# Reading mutations in a nanobody against a clostridial restriction endonuclease

Target, a restriction endonuclease from Clostridia: MEEIRRVERAICALRTGPGQTEMQLHAQVARALAEAGLEAEHEANLGGGRRIDFLCGGVGVEVKRGKPVRGALLRQLARYAQSDAIRGIVLVVERSAHLPATVGGKPVRVVSLNRQWGISLP

Starting nanobody: QVQLQESGGGLVQAGGSLRLSCAGSGRTSSIFSMAWFRQAPGKEREFVSSIVWSSGTTVYRDSVKGRFTIARDNAANAVYLQMNSLKPEDTAVYYCAALLNREPGYYWGQGTQVTVSS

Residues are numbered sequentially along each chain, without an antibody numbering scheme. The target site comprises a helix running through Met23 to Glu35, a loop from Glu39 to Glu43, and nearby Thr21 and Phe54. The nanobody's framework lies against the helix, while its CDR3 follows the loop.

Structures and outcomes alike come from computational predictions of the interface, not from measurements. Each mutant is compared with the template, the best design so far.

## Mutant 1

Do isoleucine in place of Phe32 (CDR1) and aspartate in place of Val52 (CDR2) improve complementarity with the target?

Result: No, predicted binding worsens greatly, and no reliable pose emerges. In the template, Phe32 rests against target Met23, His26 and His42, while Val52 grazes target Met23 and Ala27. Losing the ring or putting a charge beside nonpolar side chains could each be responsible.

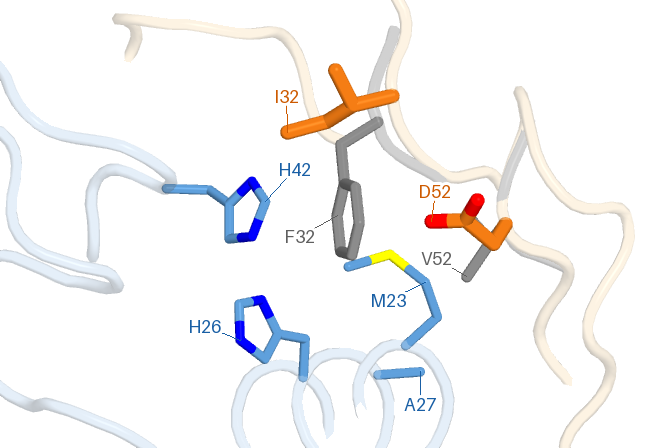
Isoleucine 32 and aspartate 52, laid onto the template's pose near target Met23, His26, Ala27 and His42, with old side chains gray, new ones orange and target residues blue. Here and below, any dashes link polar atoms that lie close in one sampled model; some don't hold up in repeat predictions, and the text doesn't count them.

## Mutant 2

Should I prioritize valine in place of Asn101 with tyrosine in place of Pro104, both in CDR3?

Result: No, predicted binding falls sharply, leaving the pose uncertain. Valine's side chain cannot reproduce Asn101's hydrogen bond to target His42, and tyrosine removes a rigid ring that sits against target Glu41. Their effects cannot be separated here.

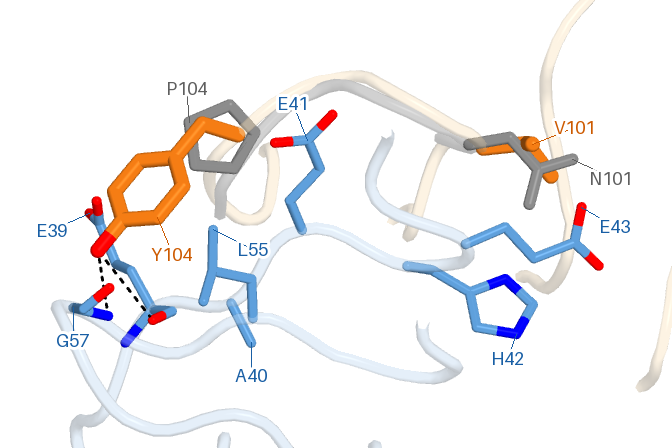
Valine 101 and tyrosine 104 beside target Glu39 to Glu43.

## Mutant 3

Does aspartate in place of Ser55, in CDR2, compromise binding relative to the template?

Result: No, it is a predicted improvement, and this mutant becomes the template. Both side chains only brush target Met23, so the contacts do not explain the gain.

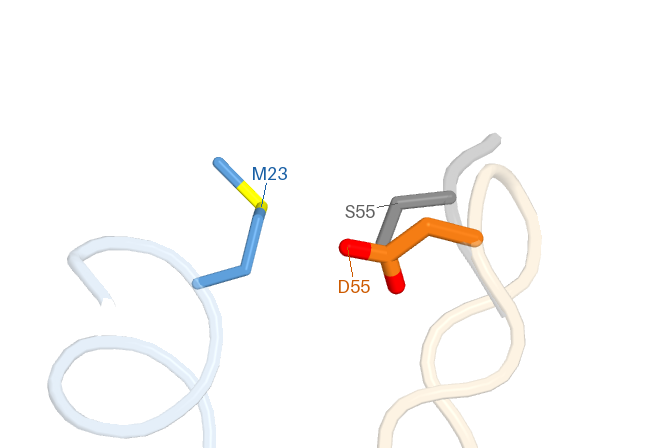
Aspartate 55 near target Met23.

## Mutant 4

What consequence does asparagine in place of Pro104 have for binding?

Result: Predicted binding becomes weaker. Asparagine forms a hydrogen bond to target Glu39 but gives up proline's packing against target Glu41. The new bond may not compensate for that packing or for proline's restraint on the CDR3 backbone.

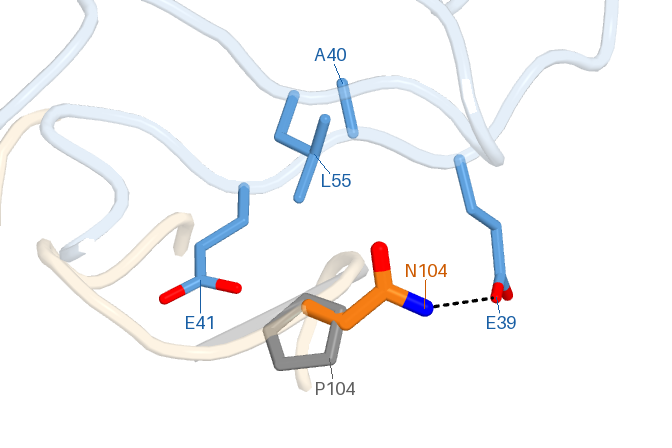
Asparagine 104 beside target Glu39, Ala40 and Glu41.

## Mutant 5

Would you keep or drop the CDR3 mutant with isoleucine in place of Leu100 and valine in place of Tyr106?

Result: Drop it; predicted binding suffers badly, with no dependable placement on the target. Leu100 only skims target His42, whereas Tyr106 covers target Ala34. Valine may be too short to do the same, though either branched replacement could distort CDR3.

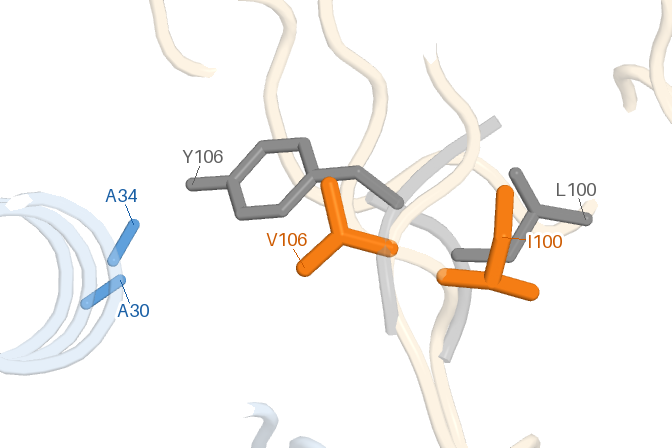
Isoleucine 100 and valine 106, with target Ala30 and Ala34.

## Mutant 6

Do tyrosine in place of Arg102 and valine in place of Gly105, both in CDR3, improve complementarity?

Result: No, modelled binding is far worse, and the pose is unresolved. In the template, these positions form backbone-to-backbone hydrogen bonds with target His42 and Ala40, respectively. Arg102 also makes a salt bridge with target Glu43, although it lies near the like-charged target Arg51. Tyrosine cannot make that bridge, and valine may crowd the backbone pairing.

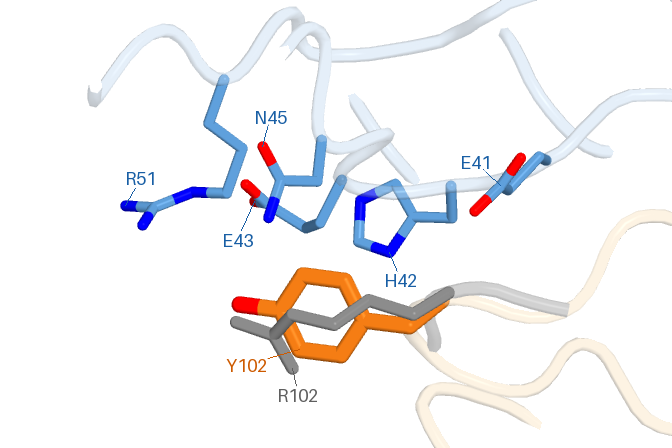
Tyrosine 102 near target Glu41, His42, Glu43 and Arg51.

## Mutant 7

Should I prioritize leucine in place of Gly105?

Result: No, expected binding drops steeply, and no credible pose remains. This single mutation shows that position 105 is sensitive on its own. Having no side chain probably lets glycine approach closely enough to bond with the backbone of target Ala40, which would also fit the outcome with valine.

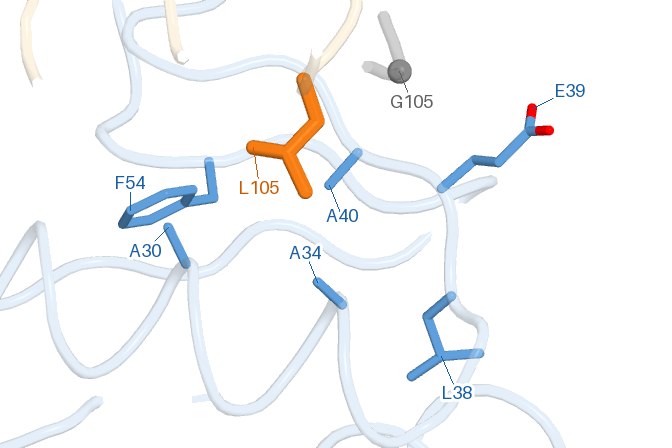
Leucine 105 among target Ala30, Ala34, Glu39, Ala40 and Phe54.

## Mutant 8

Do aspartate in place of Leu99 and threonine in place of Pro104, both in CDR3, compromise binding?

Result: Yes, predicted binding is severely compromised, and the complex cannot be placed reliably. Leu99 lightly contacts target Ala30 and Ala40, nonpolar neighbours that offer a charge no partner. Proline's ring against target Glu41 is also removed, so both mutations are suspects.

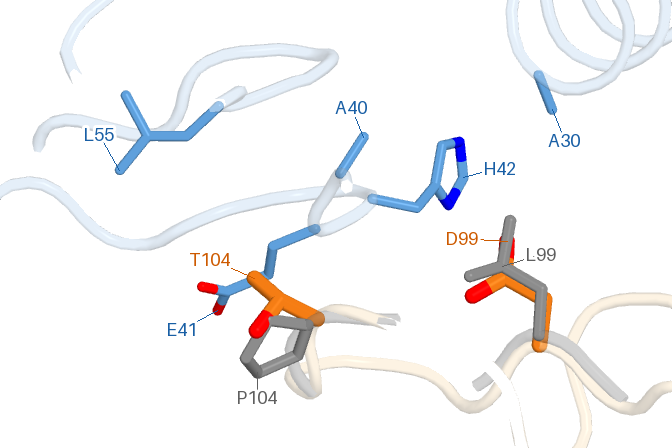
Aspartate 99 and threonine 104, laid onto the template's pose near target Ala30, Ala40, Glu41 and His42.

## Mutant 9

What consequence do isoleucine in place of Ser33 (CDR1) and methionine in place of Leu99 have?

Result: Predicted binding becomes stronger, and both mutations enter the template. Ile33 grazes target Ala30, where serine made no consistent target contact. Flexible Met99 reaches further than leucine, settling against target Ala40, Glu41, His42 and Phe54. The nanobody's Phe32 also gains contact with target Phe54, and its Pro104 with target Glu39. Fuller packing is a plausible cause, but neither mutation can be credited alone.

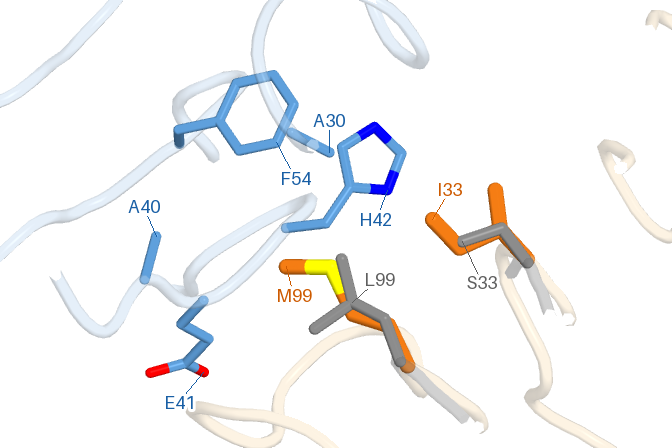
Isoleucine 33 and methionine 99 with target Ala30, Ala40, Glu41, His42 and Phe54.

## Mutant 10

Would you keep or drop alanine in place of Ser50 (CDR2) with aspartate in place of Tyr106?

Result: Drop it; computed binding suffers heavily, with no trustworthy pose. Ser50 has no lasting target contact, so suspicion leans toward trading the ring over target Ala34 for a short, charged group. The pairing leaves that unproven.

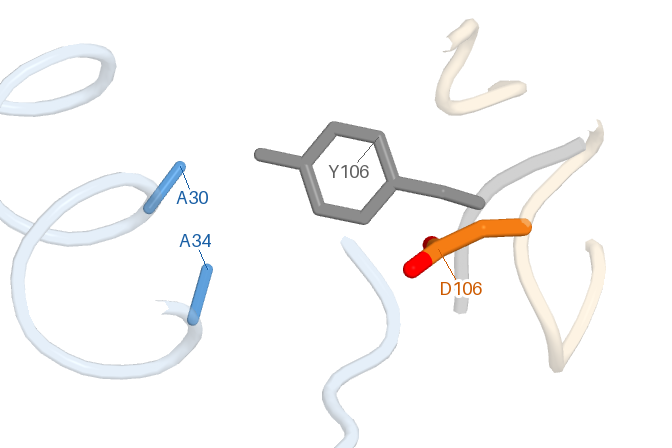
Aspartate 106, laid onto the template's pose near target Ala30 and Ala34.

## Mutant 11

Does isoleucine in place of Val59, in CDR2, improve complementarity?

Result: No, predicted binding is about the same, so the template keeps valine. Both residues lie against target Ala27 and Gln28, and the extra carbon finds no new partner. The nanobody's Tyr60 loses its backbone hydrogen bond to target Arg31 without an evident net cost.

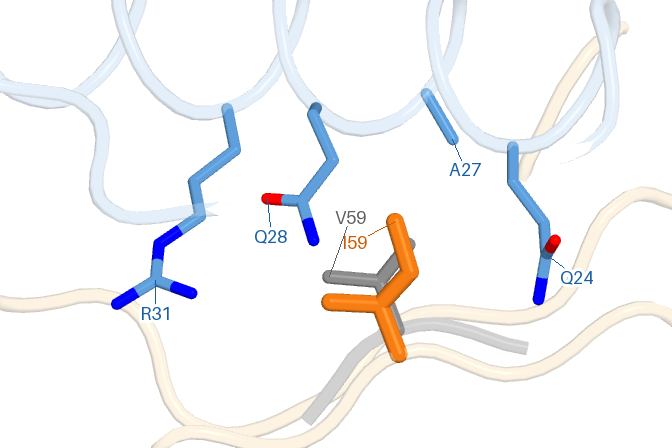
Isoleucine 59 beside target Gln24, Ala27, Gln28 and Arg31.

## Mutant 12

Should I prioritize serine in place of Asn101?

Result: No, predicted binding falls. Serine retains the hydrogen bond to target His42 but loses asparagine's packing against target Glu43. Nanobody Met99 and Pro104 also lose contact with target Glu41 and Glu39, respectively, although Phe32 gains contact with target Met23. The hydrogen bond alone appears insufficient.

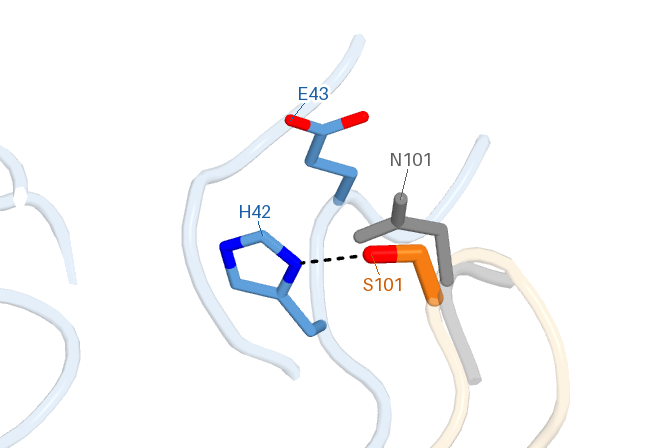
Serine 101 beside target His42 and Glu43.

## Mutant 13

Do alanine in place of Thr57 (CDR2) and glycine in place of Arg102 compromise binding?

Result: No, the prediction improves, and both mutations join the template. Ala57 still rests on target Gln24, to which the nanobody's Thr58 gains a backbone hydrogen bond. Gly102 keeps the backbone pairing with target His42, shedding both the salt bridge to target Glu43 and the proximity of a positive charge to target Arg51. Relieved repulsion or the new bond may help, but the mutations are not tested apart. The gain comes even though Met99 no longer packs against target Ala40, Glu41 and His42.

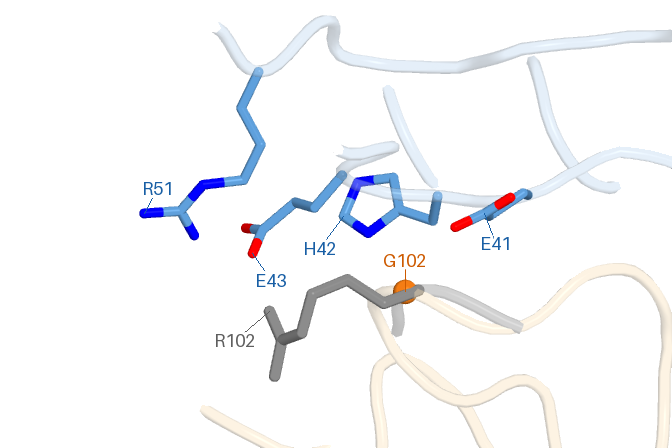
Glycine 102 with target Glu41, His42, Glu43 and Arg51.

## Mutant 14

What consequence does methionine in place of Asn101 have?

Result: Modelled binding becomes weaker. Methionine preserves the packing against target Glu43 but loses the hydrogen bond to target His42, the reverse of serine. Asparagine is probably favored because it supplies both.

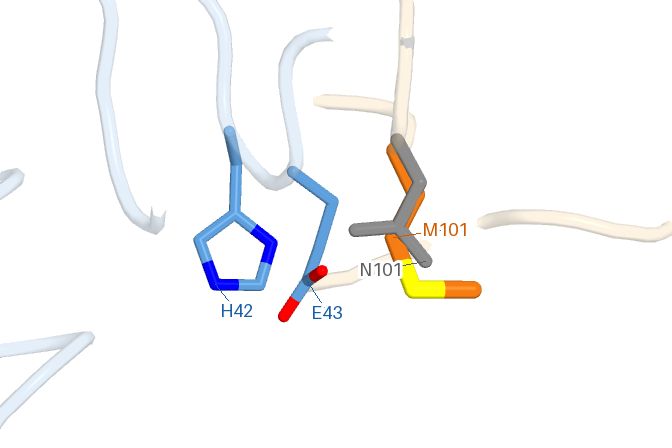
Methionine 101 beside target His42 and Glu43.

## Mutant 15

Would you keep or drop leucine in place of Phe32 with phenylalanine in place of Ser50?

Result: Drop it; predicted binding is much poorer, and the nanobody adopts a different pose. Leu32 retains target Met23 but loses target His26, His42 and Phe54. Where Ser50 just brushed target Ala27, Phe50 lies against target Arg31 and Ala34. Added bulk at 50, the missing ring at 32, or both may drive the shift.

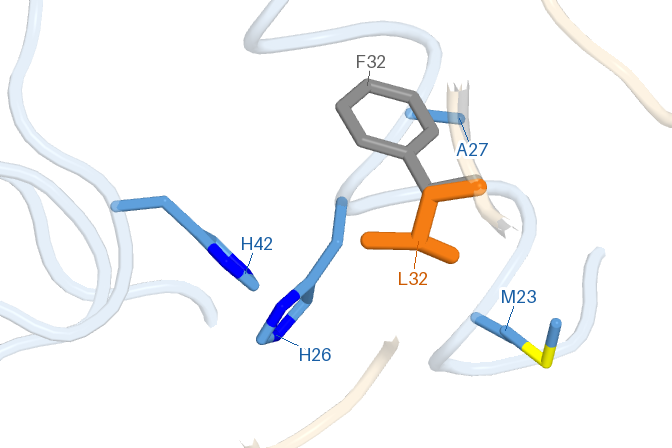
Leucine 32 near target Met23, His26, Ala27 and His42, with the template laid onto the new pose.

## Mutant 16

Do glycine in place of Phe32 and leucine in place of Pro104 improve complementarity?

Result: No, predicted binding worsens greatly. Gly32 holds none of the ring's contacts, and Leu104 keeps target Glu39 but exchanges target Glu41 for Ala40. The nanobody also loses Thr58's bond to target Gln24 and Tyr106's packing on target Ala34. Its Asp55 and Met99 now press against target Met23 and His42, respectively, apparently without making up the loss.

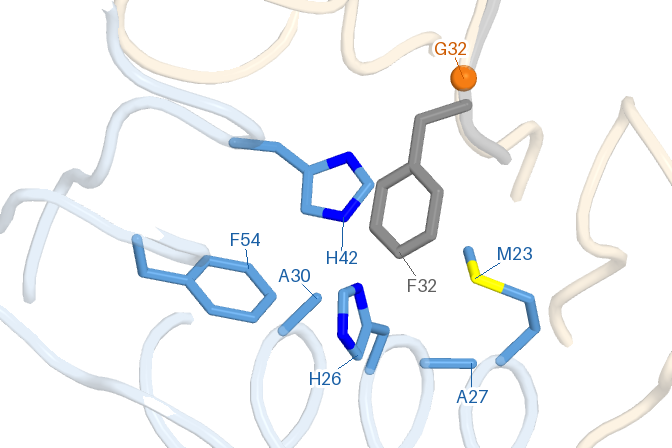
Glycine 32 facing target Met23, His26, His42 and Phe54.

## What this target wants from a binder

The best design is mutant 13, which carries Ile33, Asp55, Ala57, Met99 and Gly102. Its modelled interface is confident, and its predicted binding is far better than that of the starting nanobody.

Final sequence: QVQLQESGGGLVQAGGSLRLSCAGSGRTSSIFIMAWFRQAPGKEREFVSSIVWSDGATVYRDSVKGRFTIARDNAANAVYLQMNSLKPEDTAVYYCAAMLNGEPGYYWGQGTQVTVSS

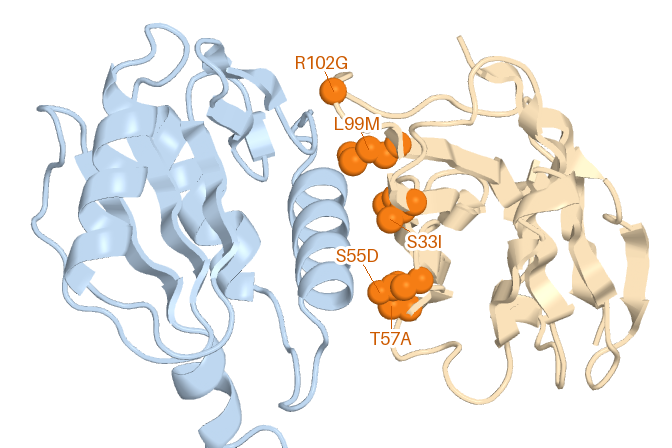
The final complex, with the target pale blue, the nanobody pale orange and side chains that differ from the start as orange spheres.

The predictions favor a CDR3 that pairs its backbone with the target loop, through Gly102 to target His42 and Gly105 to target Ala40. Between them, the preferred residue against target Glu39 and Glu41 is rigid Pro104. Just before them, Asn101 both bonds to target His42 and packs against target Glu43.

They also favor aromatic rings at Phe32, against target Met23, His26, His42 and Phe54, and at Tyr106, over target Ala34, although these were only replaced in double mutants. Nonpolar residues at 33 and 99 do well together. Along the target helix, valine or isoleucine suits position 59. Framework Phe37 and Phe47 and the backbones of Thr58 and Tyr60 add contacts, but these positions remain untested.

The predictions argue against bulk at 105, replacing Asn101 or Pro104, and shrinking the rings at 32 and 106. More tentatively, they disfavor aspartate at 52 or 99 and a large residue at 50. The salt bridge from position 102 to target Glu43 appears dispensable.